Researcher: The target is a 3'-5' exoribonuclease Rv2179c-like domain-containing protein from a viral metagenome, or possibly one domain of it: MTECMMDLETLSVRPHAVILVIGAIKFNRGETWDEKIDEKALEKLDTFYIRIKINSCMYVGLHSDAATEKWWNEQDEDVKYEALKNPDRVTLKTALIKFKEWFGTHPRTKIWGNGSSFDCTILGEAYKRCGLELPWKFWLERDLRTVMDLGEVKMCDLPQYQKHHALYDCYRQIIGFQRAEKNLGL

The starting minibinder has 65 residues: MSETDEMYEDLPKVRNKEEFEAFVKKYLASDDPEVRPLAKGIERHFKFLLKNGNFFDFDDDDRRR

Where does it sit?

Modeller: Its third helix lies across a largely helical patch, meeting the target's nonpolar I54, M58, W72 and L84 and polar S64, E69 and N73. Its first helix touches target M58 and Y59, and a loop reaches target K53 and N55. Every structure and binding effect here comes from computational prediction, not measurement.

Researcher: What does F to A at binder position 48 do?

Modeller: F48, in the third helix, rests against target L11, E69, W72, N73 and L84. The variant comes out behind in the prediction and cannot be placed reliably. Alanine probably leaves the ring's space unfilled.

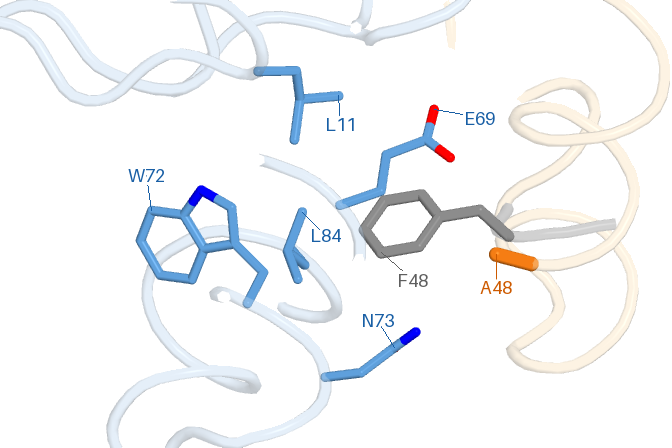
F to A at position 48, overlaid on the baseline pose, with the old side chain gray, the new one orange and target L11, E69, W72, N73 and L84 blue. Each close-up shows one of several predicted models, with close polar atoms joined by dashes; the description keeps to bonds found in a majority of the models.

Researcher: And N to A at position 54?

Modeller: This loop asparagine hydrogen-bonds to the backbone of target L84. The mutation is predicted to be harmless. Alanine only grazes L84, so that bond seems dispensable. A tie leaves the baseline, the best design so far, in place.

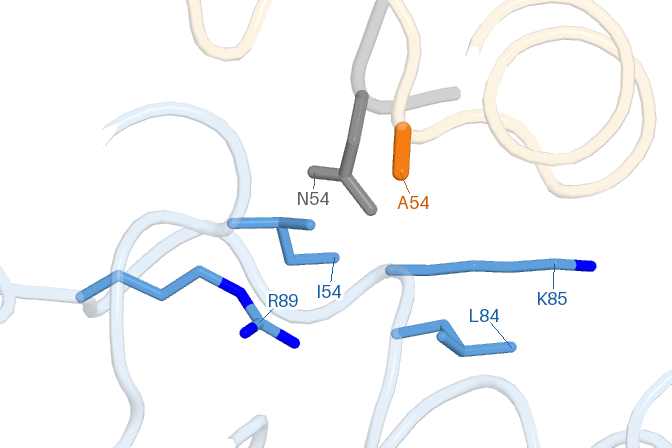
N to A at position 54, with target I54, L84, K85 and R89.

Researcher: What about L to G at position 11 with R to P at position 64?

Modeller: Binder L11, in the first helix, leans on target M58, while R64, in the fourth, has no lasting contact. The pair underperforms in silico, leaving the pose uncertain. Both glycine and proline can disrupt helices, so either could be responsible.

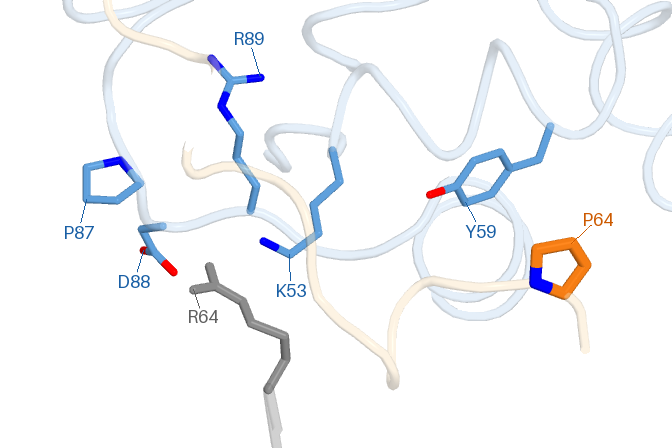
R to P at position 64, overlaid on the baseline pose, with target K53, Y59, P87, D88 and R89.

Researcher: N to Q at position 54, plus D to E at position 61?

Modeller: N54 has its bond to target L84, and D61, in the fourth helix, has no regular partner. Predicted binding is about unchanged. Q54 touches target I54 and bonds to the backbones of L84 and K85, E61 hydrogen-bonds to target T94, and binder D59 gains a salt bridge to target K53. Such polar contacts may merely replace bonds to water.

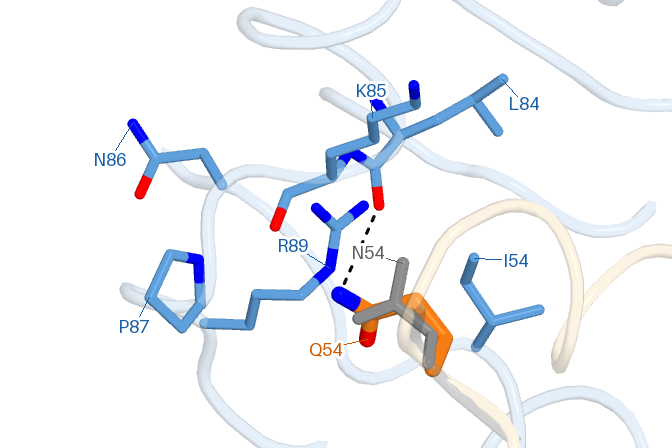
N to Q at position 54, with target I54, L84 and K85.

Researcher: How does D to S at position 59 fare?

Modeller: In the baseline, this loop aspartate only brushes target K53. The variant comes out level in the prediction. Serine hydrogen-bonds to K53 through both backbone and side chain, apparently for no net gain.

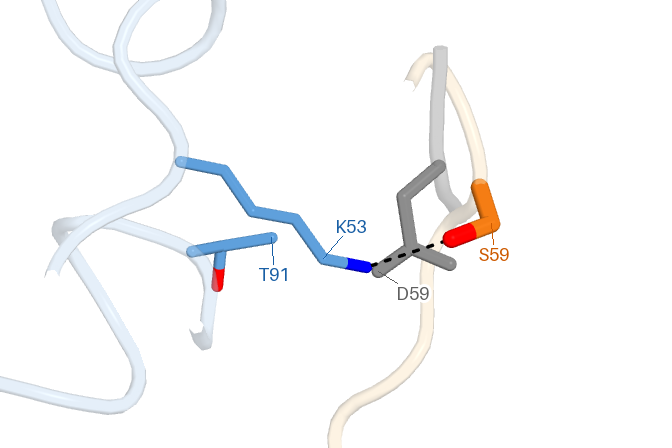
D to S at position 59, with target K53 and T91.

Researcher: And R to H at position 44?

Modeller: From the third helix, R44 bonds to the backbone of target S64, touches A66 and forms a salt bridge with E69. Histidine is predicted to destabilize the complex, and no dependable pose emerges. Shorter and mostly uncharged, it probably cannot stand in for arginine.

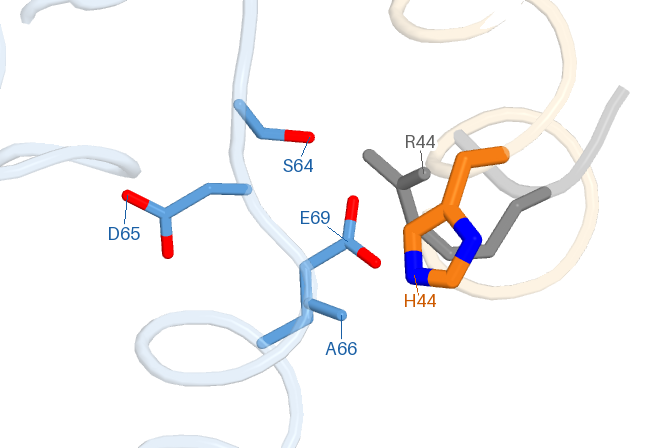
R to H at position 44, with target S64, D65, A66 and E69.

Researcher: What about N to R at position 54?

Modeller: Again the starting contact is the bond to target L84. This variant is neither a better nor a poorer predicted binder. R54 makes a backbone-to-backbone bond with L84 and lies against target K85 and P87, while binder N52 trades its L84 contact for a bond to target K80. The position seems tolerant.

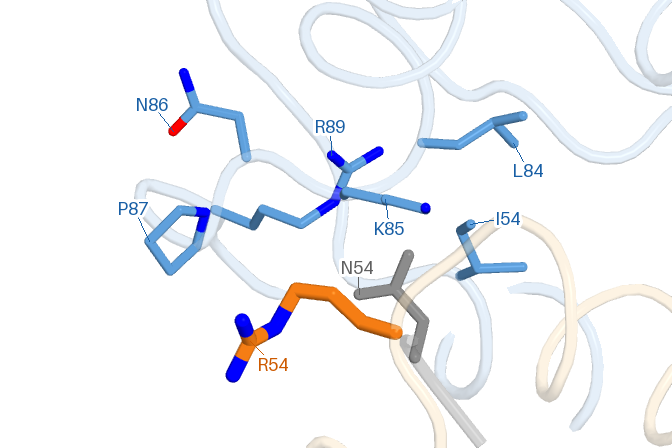
N to R at position 54, with target L84, K85 and P87.

Researcher: L to S at position 11, together with F to R at position 58?

Modeller: Binder L11 contacts target M58, and the loop's F58 skims target N55 and Y59. The combination is predicted to be harmful, and its placement is unclear. Both variants lacking L11 fall behind, hinting that its nonpolar contact matters, but neither isolates it.

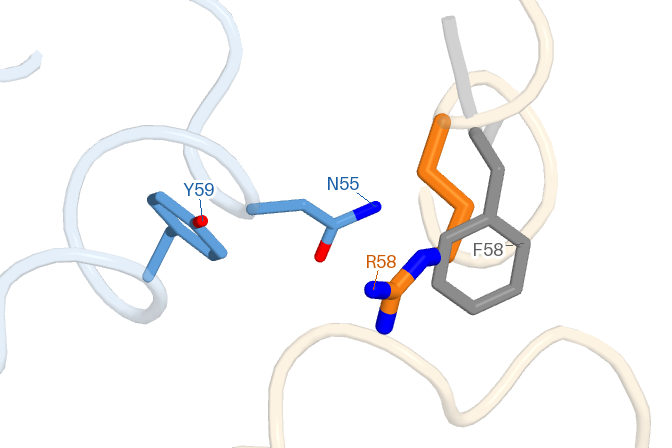
F to R at position 58, with target N55 and Y59.

Researcher: R to V at position 44 with D to T at position 57?

Modeller: R44 forms a salt bridge with target E69, and the loop's D57 forms one with target K53. The result is a poorer predicted binder with no trustworthy pose. Losing either charge pair could explain it.

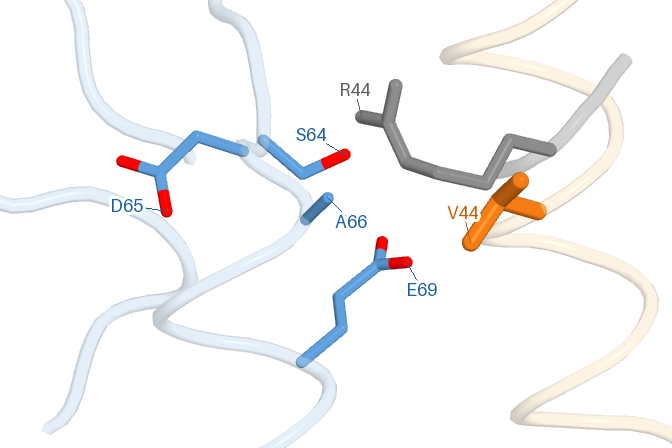
R to V at position 44, with target S64, D65, A66 and E69.

Researcher: What does D to E at position 61 do alone?

Modeller: D61 has no persistent target contact, and the variant matches the baseline in silico. E61 finds no steady partner either. The bridge from binder D59 to target K53 reappears, evidently adding little.

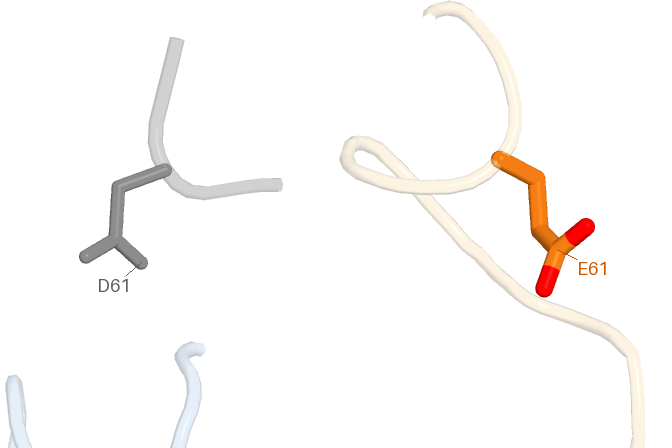
D to E at position 61, with the old binder overlaid on the new pose.

Researcher: And P to K at position 12?

Modeller: P12, in the first helix, sits against target Y59. The variant comes out ahead in the prediction and becomes the baseline. Lysine keeps that contact, binder Y8 now meets target G61, and D57's backbone bonds to target N55. Removing proline may let the helix settle more favorably.

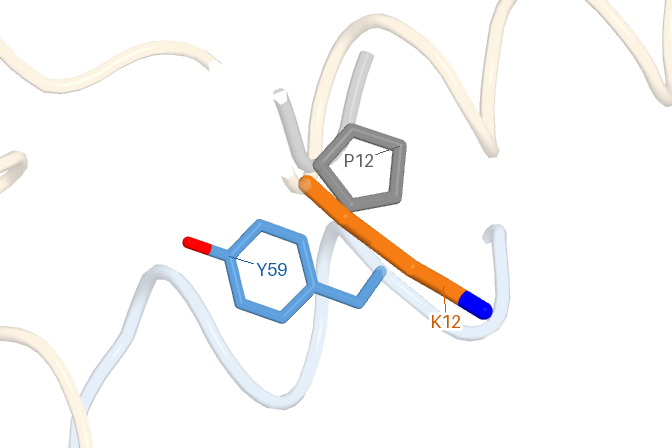
P to K at position 12, with target Y59.

Researcher: With K12 in place, what about F to L at position 56?

Modeller: This loop residue makes only glancing contact with target N55. The variant underperforms in silico. Leucine touches N55 just as lightly, so the contacts don't explain the loss.

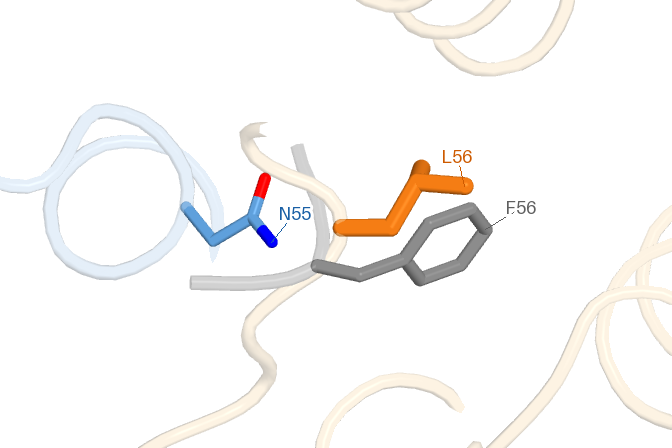
F to L at position 56, with target N55.

Researcher: H to M at position 45, along with R to N at position 65?

Modeller: H45, in the third helix, touches target M58 and S64 and hydrogen-bonds to S64 and E69. The terminal R65 has no stable contact. This variant is a far better predicted binder, and both mutations join the baseline. M45 nestles among target V18, M58, H63 and S64, while N65 stays unengaged. Binder R44 adds a bond to target S64, and F55 settles against target M58 and Y59. Flexible, nonpolar methionine plausibly suits this partly greasy spot, though no variant separates the two mutations.

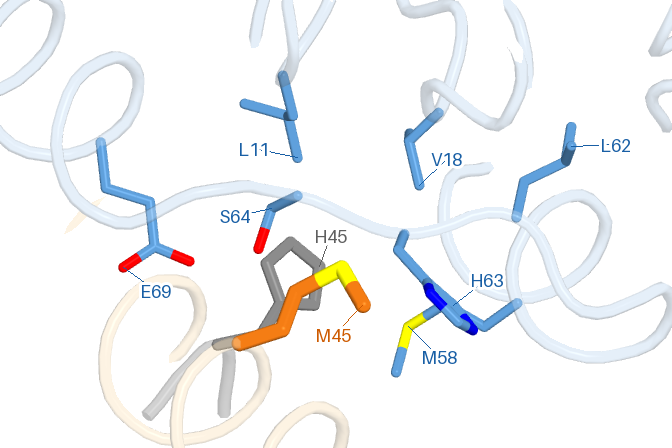
H to M at position 45, with target V18, M58, H63, S64 and E69.

Researcher: F to N at position 48 with D to H at position 57?

Modeller: F48 covers the patch around target W72 and L84, and D57 engages target K53 and N55. The variant comes out far behind in the prediction, without a reliable pose. It gives up both a large ring and a negative charge, and either loss may contribute.

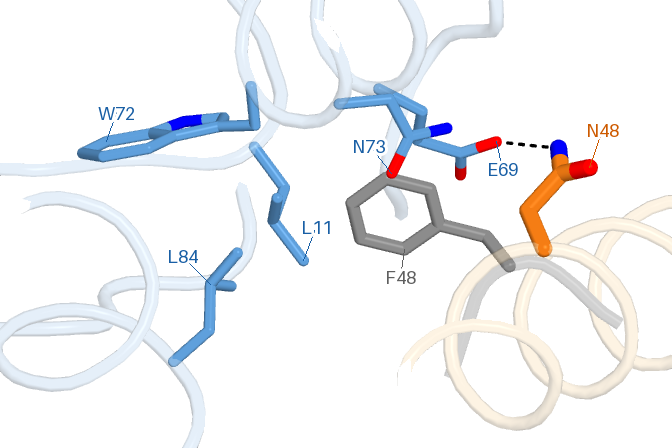
F to N at position 48, with target L11, E69, W72, N73 and L84.

Researcher: How about L to I at position 38 and D to E at position 59?

Modeller: L38, in the third helix, just reaches target H63, and D59 now pairs with target K53. The mutations are predicted to be harmless but are not kept. I38 has no steady contact, E59 rests on target T91, and binder N52 bonds to target K80. The salt bridge from position 59 appears replaceable.

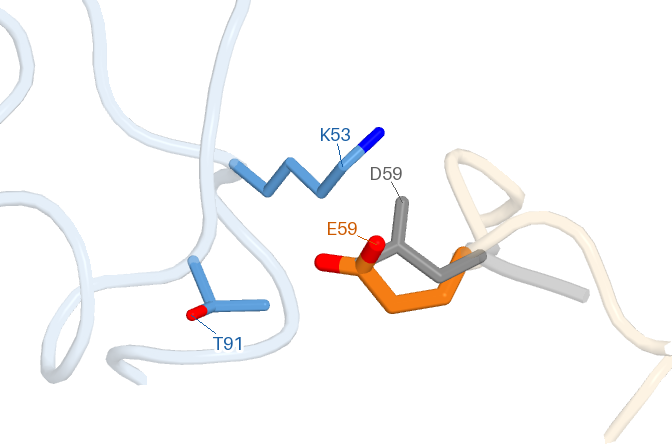
D to E at position 59, with target K53 and T91.

Researcher: And D to E at position 57 with D to N at position 59?

Modeller: Both aspartates form salt bridges with target K53, and D57's backbone bonds to target N55. The pair is predicted to destabilize the complex greatly. Neither new residue holds a contact, and binder F55 leaves target Y59. Since glutamate keeps the charge, loop geometry may matter. Position 59's tolerance elsewhere points toward 57, without proving it.

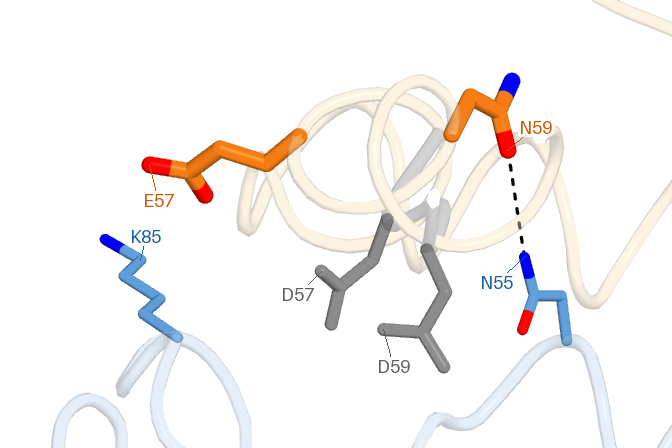
D to E at position 57 and D to N at position 59, with the old binder overlaid on the new pose beside target N55 and K85.

Researcher: What does R to K at position 44 do?

Modeller: R44 now bonds to target S64, lies along D65 and A66, and pairs with E69. Lysine performs about equally in silico, so arginine stays. K44 only grazes target A66 and E69. Given histidine's result, a long, positive side chain near these acidic residues may matter more than specific bonds.

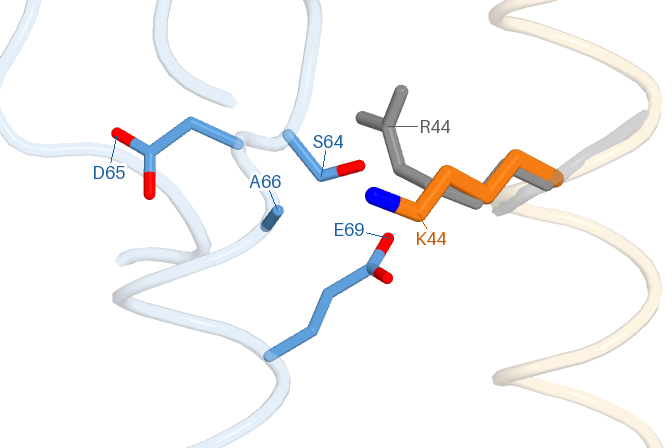
R to K at position 44, with target S64, D65, A66 and E69.

Researcher: Which design is best overall?

Modeller: The one carrying K12, M45 and N65, a far better predicted binder than the start, with a confidently modelled interface: MSETDEMYEDLKKVRNKEEFEAFVKKYLASDDPEVRPLAKGIERMFKFLLKNGNFFDFDDDDRRN

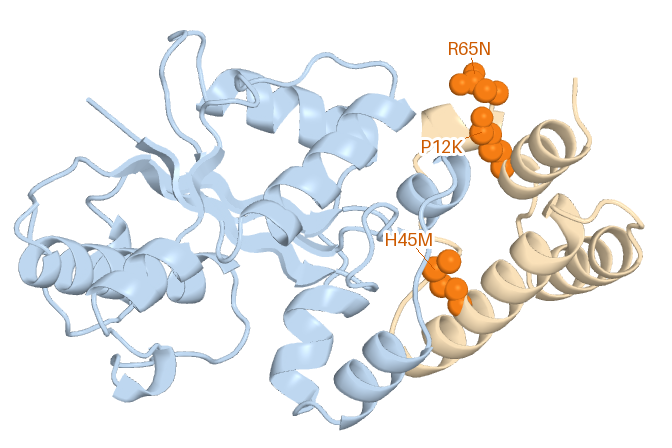
The final complex, with the target pale blue, the binder pale orange and side chains that differ from the start as orange spheres.

Researcher: So what does this target want from a binder?

Modeller: The predictions favor a third helix with a large nonpolar ring at 48 against target W72 and L84, a long positive side chain at 44 near target E69, and probably methionine at 45 beside target V18 and M58. In the first helix, they prefer lysine to proline at 12. Paired mutations suggest keeping leucine at 11 against target M58 and aspartate at 57 for target K53, with binder F55 nearby on target N55, M58 and Y59.

Binder positions 54, 59 and 61 look permissive, and extra polar contacts there bring no clear predicted gain. The predictions argue against alanine at 48, histidine at 44, leucine at 56, and swapping the aspartates at 57 and 59 together for glutamate and asparagine.